# Antibody Fv substitutions against a DUF721 domain

The site on this DUF721 domain-containing protein from Schleiferiaceae sets leucines, isoleucine and valine among lysines and glutamates on neighbouring helices. A binder has to cover the nonpolar side chains while leaving the charged ones with water or a partner. Nothing here is measured in a lab: the structures are predicted, and each effect is judged from a computed score.

Target: MKRKNELSLGEVLQLLKKKYGWGDKMMEVAAKNAWYRILGPVAQNHTINISYERQTLTIHLNSSVLREELWMYKEKLIKAINEEIGQEEIVVKNIVLL

Starting Fv: VH: EVQLVQSGAEVKKPGESLKISCKASGYISEFDLIGWVRQMPGKGLEWMGIIDPYYSDTRYSPSFQGQVTISADKSISTAYLQWSSLKASDTAMYYCARKNLFPRYFEYWGQGTLVTVSS VL: DIQMTQSPSSLSASVGDRVTITCQASQDIGIYVNWYQQKPGKAPKLLIYDASKLQTGVPSRFSGSGSGTDFTLTISSLQPEDIATYYCQQQLLFWKATFGQGTKVEIK

Here is the predicted structure of the unmutated complex.
């Protein structure tokens, strides 16, 4: 049971986000986590490398078939990732599939 | 809860055209795909093809390419399966099924539409 | 195209028996296999997805296993309401599926 003046870790993180906005590291972690949550085993089995910079998520894939499939659905993938993150601001504006 | 409600049973003669429907009772999002599955009398399930209603992007099994037309009207949350000229071998139960784009399974199925083609 | 071969084509078992159905893919499909139950006169119903994950509302006596090319559906204690035909289905690609031939399960 929480005391009146105590905050959970989640509440502290929300207060920091409200006060300072998300830093690059928070956005990077959120974007990578969303990629793995949305694609599940597909992401686990086929992601060689994933990086995030300036609202661009770059994903190296070990499957050319998957790369073509995701390229066809690129705009839907971007939308799905941002919805999974659940922030008001857009975290991922572009995805690069290599 | 999503329901898929298919149009009623059809009795047709060879050479006639037919369009059957699959209506989703819930909201269809841009991440939804609608697939069609044939089951001939006493036989197993055969995947026919799938449509992305948002882009009208349709993909067919090779066995059904050119044999049927899959289409959709997203404004009424409805997908269609259509024949220009029915054959007796088209006699079967036809199911529609719904999946989200990235998950790899069909969660929701329609009740089926029995199509009978006989002289 | 990826072929899915189920065995057996049919089986008959007593209430309470452990039932095992196998499915073999013609190529490595990772874990991307699903299992469907179709009761007589009814539409198929999803039981297991991604080889081993139980769909909401499915009894825990159902389980799935396997990866690569060999997959198994197990019913730990067969019940009368489990009379049905069971299908494995590969979903290696987002849009493309292949079903096994089906396994009819009956009660002795």

Numbering is sequential along each chain. Binder residues are marked heavy or light, and all others belong to the target. Each mutant is built on and compared with the baseline, the best design so far.

Mutant 1. Light phenylalanine 94 to arginine replaces a CDR-L3 ring that lies against target Leu39, Leu66, Glu69 and Leu70, at a residue whose backbone hydrogen-bonds to Glu69. The mutant ranks worse, and no reliable pose emerges. Arginine could pair with the glutamate, but its charge probably suits the three leucines poorly.

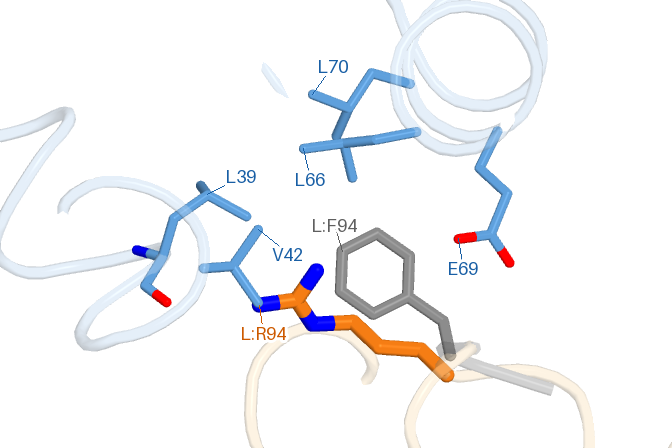
Light phenylalanine 94 to arginine, overlaid on the baseline pose near target Leu39, Leu66, Glu69 and Leu70, with the old side chain gray, the new one orange and the target blue. Dashes in these pictures mark polar contacts in a single prediction; the discussion ignores those that don't recur across predictions.

Mutant 2. Heavy phenylalanine 102 to alanine removes the CDR-H3 ring nestled among target Ile38, Leu39, Leu70 and Leu77. Predicted affinity decreases. The model cannot place the binder with confidence, plausibly because a methyl group leaves this hydrophobic pocket empty.

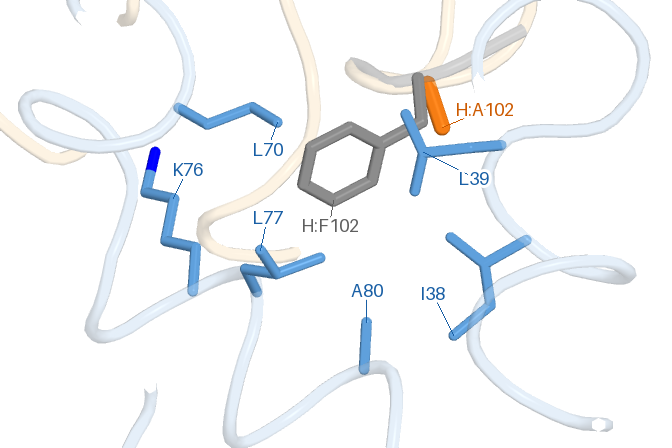
Heavy phenylalanine 102 to alanine, overlaid near target Ile38, Leu39, Leu70 and Leu77.

Mutant 3. The substitutions are heavy phenylalanine 102 to tyrosine, in that pocket; light tyrosine 32 to asparagine, against target Val42; and light leucine 93 to threonine, against Glu69. The combination is inferior by the score, with an uncertain pose. All three make a contact more polar, and their effects cannot be separated.

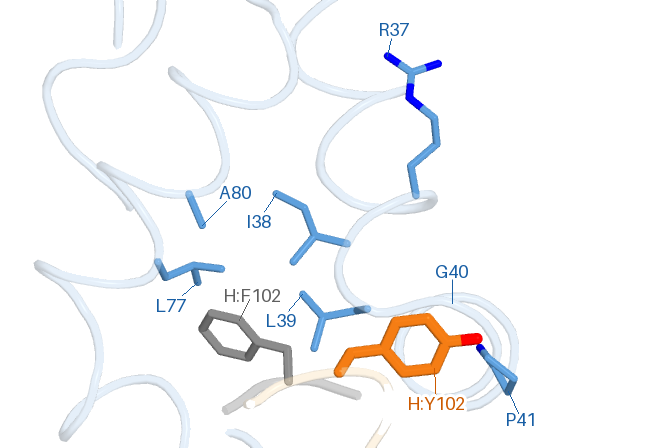
Heavy phenylalanine 102 to tyrosine, overlaid near target Ile38, Leu39 and Leu77.

Mutant 4. Heavy phenylalanine 31 to glutamine alters the CDR-H1 contact with target Lys76, Lys79 and Ala80. It comes with heavy phenylalanine 102 to tyrosine and light phenylalanine 94 to tyrosine, both among the target's leucines. This mutant ranks worse and has no dependable pose. Losing one ring or burying hydroxyls on the other two could be responsible.

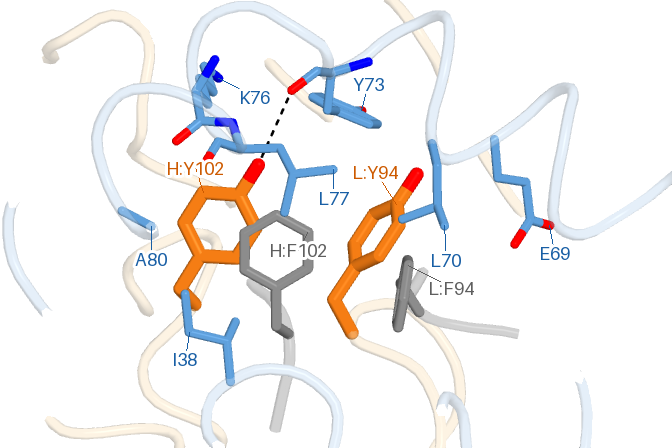
Heavy phenylalanine 102 to tyrosine and light phenylalanine 94 to tyrosine, near target Ile38, Glu69, Leu70 and Leu77.

Mutant 5. Heavy phenylalanine 102 to leucine keeps a nonpolar side chain at the position facing target Ile38, Leu39, Leu70 and Leu77. Predicted affinity decreases, and the placement is unreliable. Hydrophobicity alone seems insufficient; the pocket may need the ring's size and flat shape.

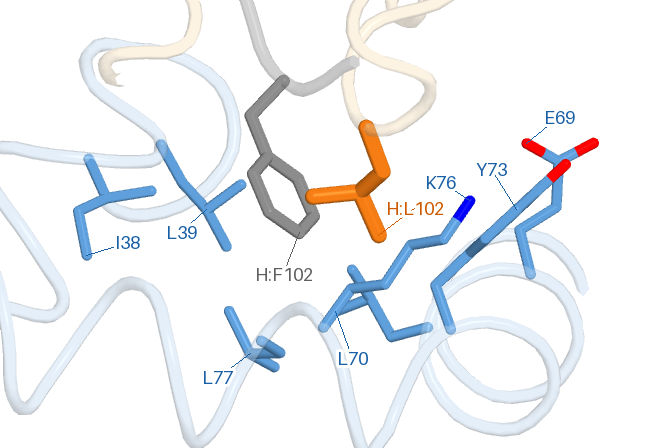
Heavy phenylalanine 102 to leucine, near target Ile38, Leu39, Leu70 and Leu77.

Mutant 6. Heavy phenylalanine 102 to tyrosine adds a hydroxyl in the pocket, while light tyrosine 32 to phenylalanine removes one beside target Val42. By the score the pair is inferior, and its pose is unresolved. Every mutant with heavy Tyr102 has fallen short, which suggests a poorly accommodated hydroxyl, though none tests it alone.

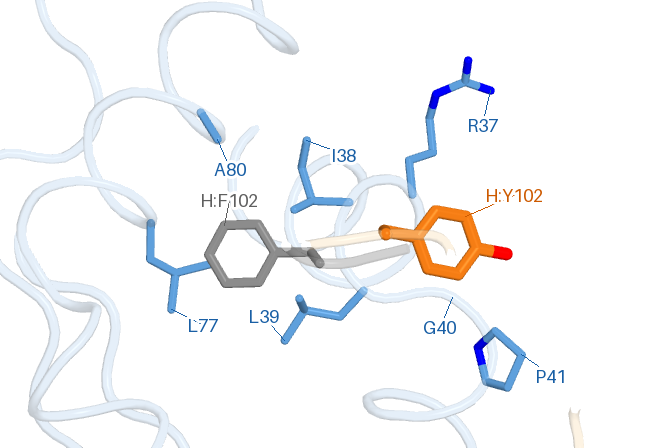
Heavy phenylalanine 102 to tyrosine, near target Ile38, Leu39 and Leu77.

Mutant 7. Heavy aspartate 52 to tyrosine removes a CDR-H2 salt bridge to target Lys76. The mutant ranks about the same, so the baseline stays. The binder adopts a different pose, with heavy Tyr52 against target Pro41, so the tie says little about the salt bridge's value in the original arrangement.

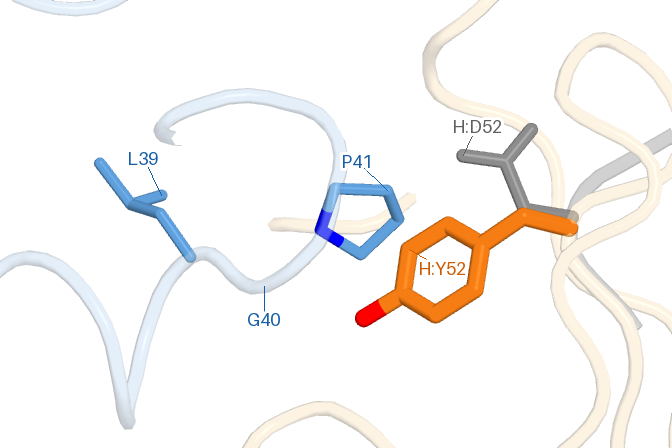
Heavy aspartate 52 to tyrosine near target Leu39, Gly40 and Pro41, with the old binder overlaid on the mutant's pose.

Mutant 8. Heavy isoleucine 28 to threonine changes a residue with no consistent contact. Alongside it are heavy phenylalanine 31 to tyrosine, against target Lys76, Lys79 and Ala80, and heavy tyrosine 55 to aspartate, against Lys76. Predicted affinity is essentially unchanged. Heavy Tyr31 keeps both lysines, heavy Thr28 and Asp55 make no lasting contact, and light Trp95 now meets target Glu69. Small gains and losses may cancel.

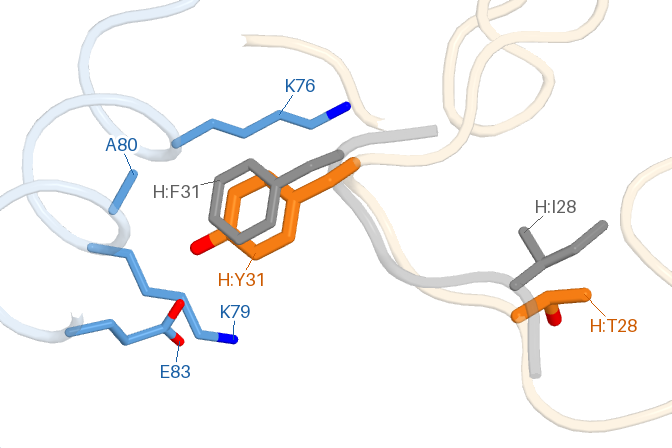
Heavy phenylalanine 31 to tyrosine and isoleucine 28 to threonine, with target Lys76, Lys79, Ala80 and Glu83.

Mutant 9. Heavy arginine 104 to glutamine shortens and neutralizes a CDR-H3 side chain resting on target Val42. It ranks worse, without a trustworthy pose. The longer arginine may cover the valine better in this setting, but the contacts give no firm explanation.

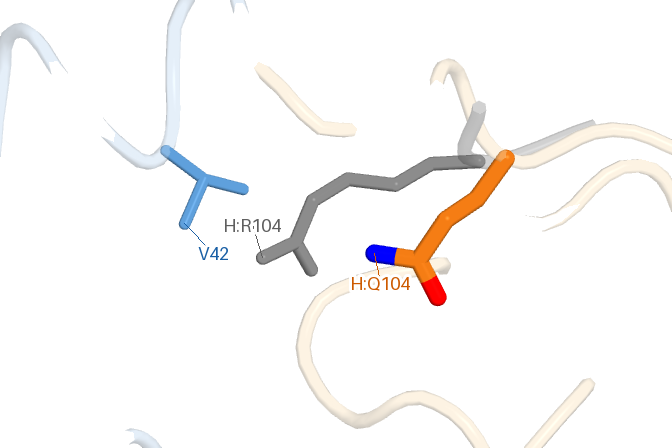
Heavy arginine 104 to glutamine, overlaid beside target Val42.

Mutant 10. Heavy phenylalanine 31 to tyrosine, beside target Lys76, Lys79 and Ala80, is paired with heavy proline 103 to lysine, where the proline has no stable contact. Predicted affinity increases, and both substitutions enter the baseline. Heavy Tyr31 hydrogen-bonds to target Glu83 and the Ala80 backbone, and heavy Lys103 to the Ile38 backbone. These new bonds probably help, but neither substitution is isolated, and Tyr31 in mutant 8 forms no such bonds.

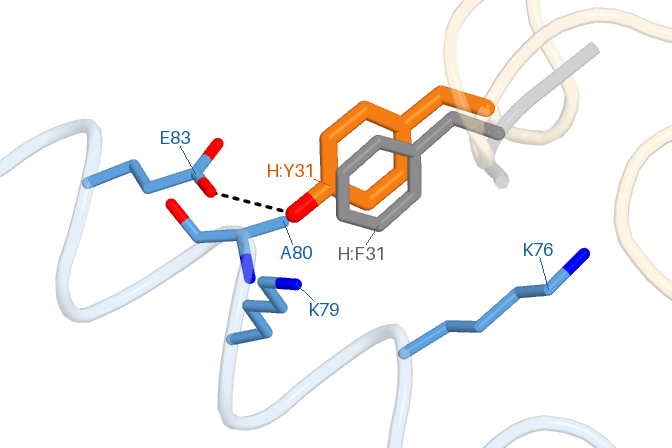
Heavy phenylalanine 31 to tyrosine, near target Lys76, Lys79, Ala80 and Glu83.

Mutant 11. Heavy arginine 104 to tryptophan puts a large ring where the arginine meets target Val42. The score is level, and arginine stays. Tryptophan keeps the valine contact, while heavy Asp57 gains a hydrogen bond to target Tyr73 and heavy Phe102 reaches Ala80. Positive charge appears dispensable here.

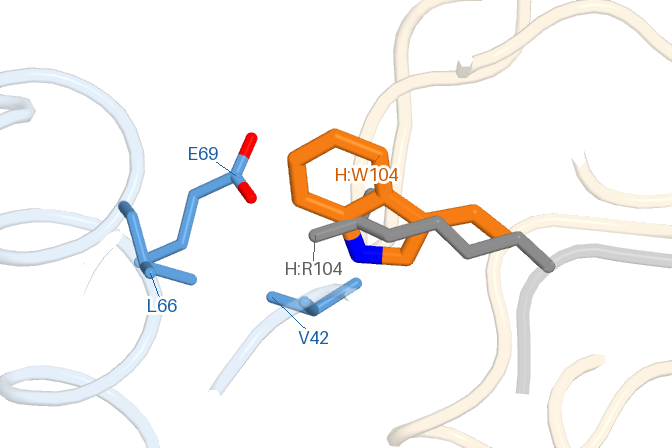
Heavy arginine 104 to tryptophan, with target Val42, Leu66 and Glu69.

Mutant 12. This combines heavy tyrosine 55 to leucine, against target Lys76; heavy phenylalanine 102 to methionine, now among Ile38, Leu39, Lys76 and Leu77; and light aspartate 50 to glycine, at the fringe of Pro41. It ranks far worse, and no convincing pose is found. Given mutants 2 and 5, losing the pocket ring is the likeliest cause, though the other substitutions may contribute.

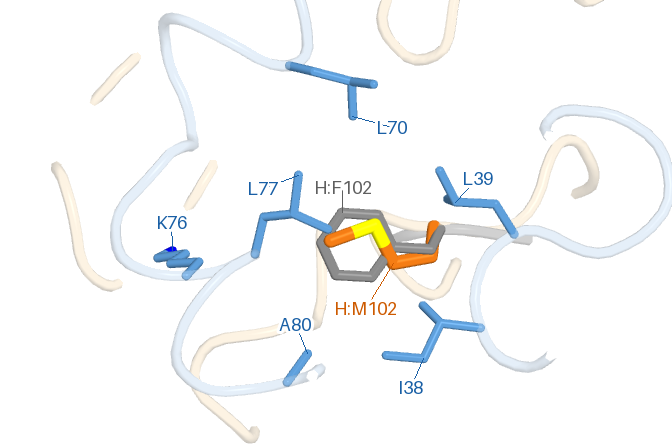
Heavy phenylalanine 102 to methionine, near target Ile38, Leu39, Lys76 and Leu77.

Mutant 13. Heavy lysine 103 to leucine changes the residue bonded to the target Ile38 backbone, and light leucine 93 to phenylalanine enlarges one lying against Glu69. Predicted affinity decreases. Light Phe93 contacts target Val65 and Glu69, but heavy Leu103 only grazes Ile38. The lost hydrogen bond is a plausible cause, although the larger ring could also be unfavorable.

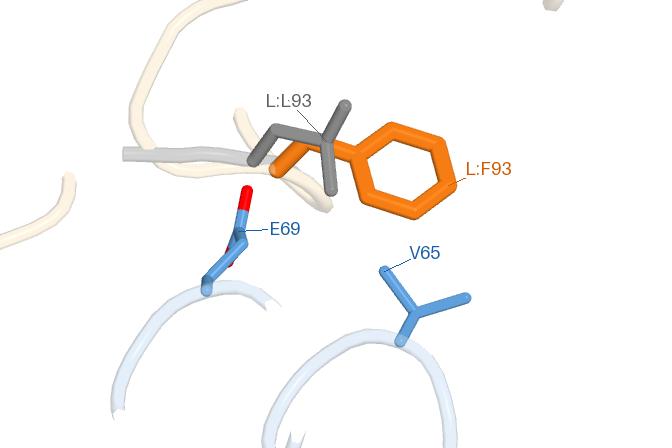
Light leucine 93 to phenylalanine, beside target Val65 and Glu69.

Mutant 14. Heavy tyrosine 54 to aspartate places an acid at a CDR-H2 position with no regular target contact. The mutant is superior by the score and becomes the baseline. Heavy Asp54 forms a salt bridge with target Lys76, and light Tyr32 gains a hydrogen bond to the Val42 backbone. The gain belongs to this single substitution, probably through charge pairing. Placement seems important, since heavy Asp55 in mutant 8 does not engage the lysine.

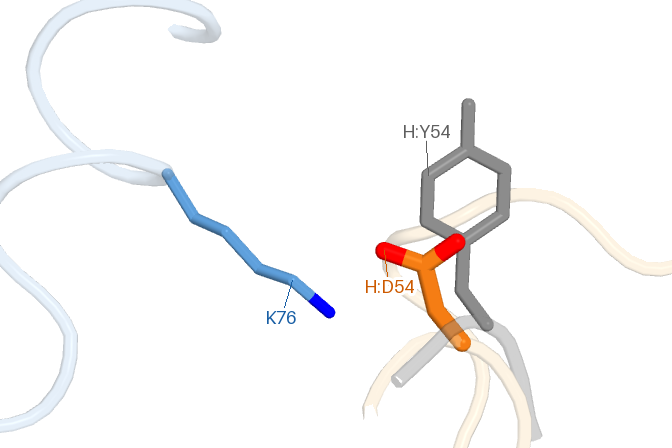
Heavy tyrosine 54 to aspartate, beside target Lys76.

Mutant 15. Light lysine 53 to glutamate reverses a charge just within reach of target Pro41. Light phenylalanine 94 to tyrosine adds a hydroxyl to the ring against Leu66, Glu69 and Leu70. The ranking holds steady, and neither is kept. Light Glu53 settles against Pro41, and light Tyr94 leaves the leucines to hydrogen-bond with target Tyr73. Light Tyr32 swaps its bond from target Val42 to His46, heavy Lys103 adds one to the Arg37 backbone, and light Leu93 loses Glu69. The exchanges appear to balance.

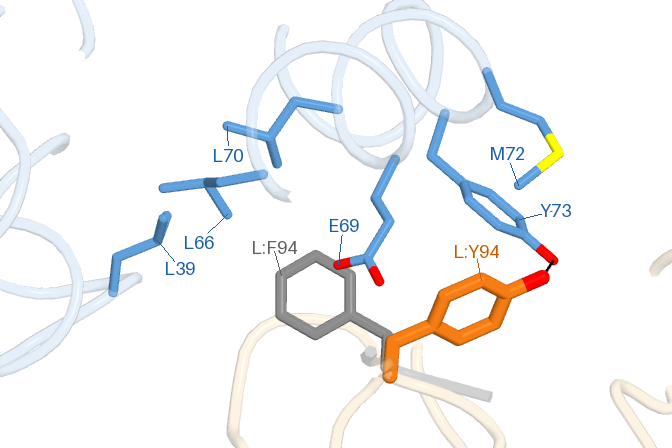
Light phenylalanine 94 to tyrosine, near target Leu66, Glu69, Leu70 and Tyr73.

Mutant 16. Heavy arginine 104 to glutamine alters a contact with target Val42. Light tyrosine 32 to leucine replaces a ring that touches Val42 and His46 and bonds to the Val42 backbone, and light leucine 93 to isoleucine reshapes a contact with Val65 and Glu69. The mutant ranks better, and all three carry forward.

Heavy Gln104 stays on target Val42, light Leu32 covers Pro41 and Val42, and light Ile93 moves to Leu66. Heavy Asp52 and Asp57 gain hydrogen bonds to target Tyr73, while light Phe94 loses its backbone bond to Glu69. Better nonpolar fit may explain the gain. Heavy Gln104 alone ranks worse in mutant 9, so it is either context-dependent or outweighed here.

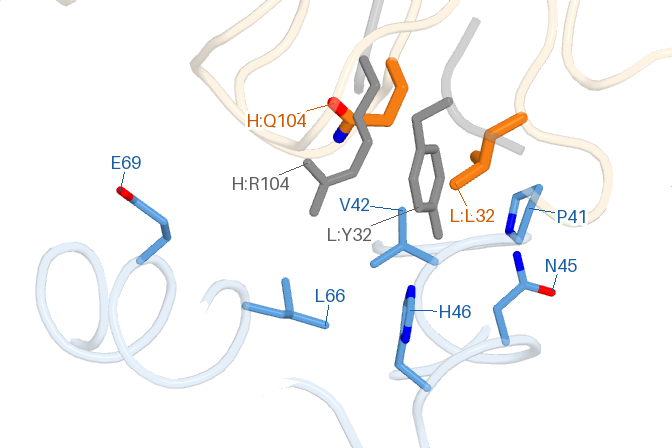
Light tyrosine 32 to leucine and heavy arginine 104 to glutamine, near target Pro41, Val42 and His46.

Mutant 17. Heavy tyrosine 31 to serine removes the ring whose residue bonds to target Ala80 and Glu83. Light glycine 30 to aspartate adds a side chain at the edge of Asn45, and light leucine 32 to threonine shrinks the one over Pro41 and Val42. Predicted affinity decreases sharply. Heavy Ser31 only brushes target Lys76, light Thr32 has no persistent contact, and heavy Asp52 loses Tyr73. A new bond from light Asp30 to target His46 apparently cannot offset the losses on both sides of the site.

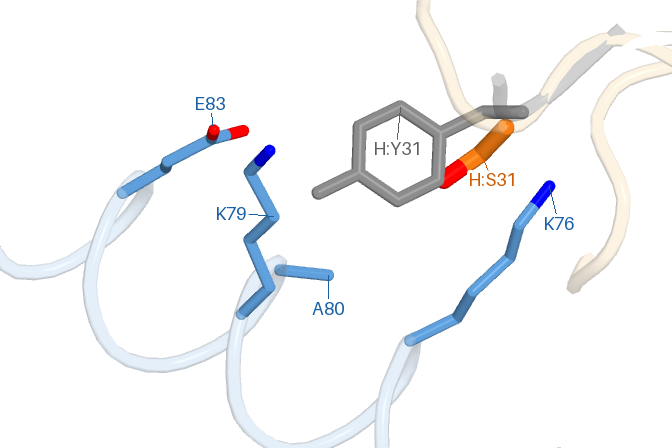
Heavy tyrosine 31 to serine, with target Lys76, Lys79, Ala80 and Glu83.

Mutant 18. Light aspartate 50 to glycine removes a side chain lying against target Pro41, and light isoleucine 93 to asparagine makes the Leu66 contact polar. The result is inferior by the score. Light Gly50 scarcely reaches Pro41, light Asn93 only skims Val65 and Glu69, and heavy Arg59 loses its salt bridge to Glu69. Looser packing probably outweighs light Ile31's new backbone bond to target Asn45.

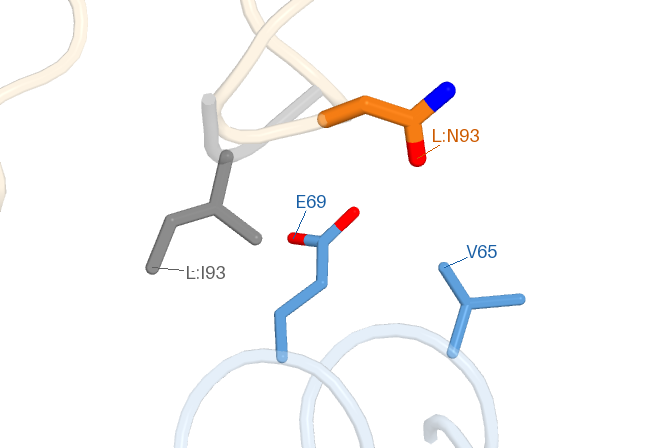
Light isoleucine 93 to asparagine near target Val65 and Glu69, with the old binder overlaid on the mutant's pose.

The best design overall is mutant 16, which ranks far better than the start and has a confidently predicted interface. It carries heavy Tyr31, Asp54, Lys103 and Gln104, and light Leu32 and Ile93.

Final Fv: VH: EVQLVQSGAEVKKPGESLKISCKASGYISEYDLIGWVRQMPGKGLEWMGIIDPDYSDTRYSPSFQGQVTISADKSISTAYLQWSSLKASDTAMYYCARKNLFKQYFEYWGQGTLVTVSS VL: DIQMTQSPSSLSASVGDRVTITCQASQDIGILVNWYQQKPGKAPKLLIYDASKLQTGVPSRFSGSGSGTDFTLTISSLQPEDIATYYCQQQLIFWKATFGQGTKVEIK

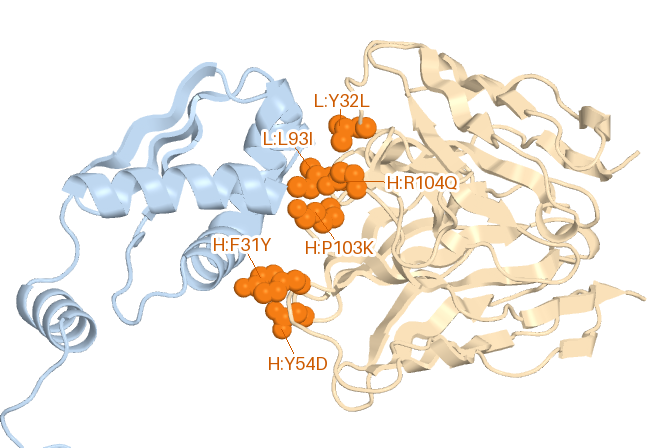
The final complex, with the target pale blue, the binder pale orange and the side chains that differ from the start as orange spheres.

The predictions favor phenylalanine at heavy 102, against target Ile38, Leu39 and Leu77, with a hydrogen-bond donor at heavy 103 for the nearby backbone. Around target Lys76 they favor acids at heavy 52 and 54, with the clearest evidence for 54, and tyrosine at heavy 31 to reach Ala80 and Glu83. On the light chain, aliphatic residues at 32 and 93 suit target Pro41, Val42 and Leu66, although the evidence comes from combined substitutions. Light 94 accepts phenylalanine or, in one combination, tyrosine, while the choice at heavy 104 seems to depend on context.

The predictions argue against replacing the heavy 102 ring or putting arginine at light 94. Less directly, they disfavor a hydroxyl at heavy 102 and small polar residues at heavy 31, light 32 and light 93.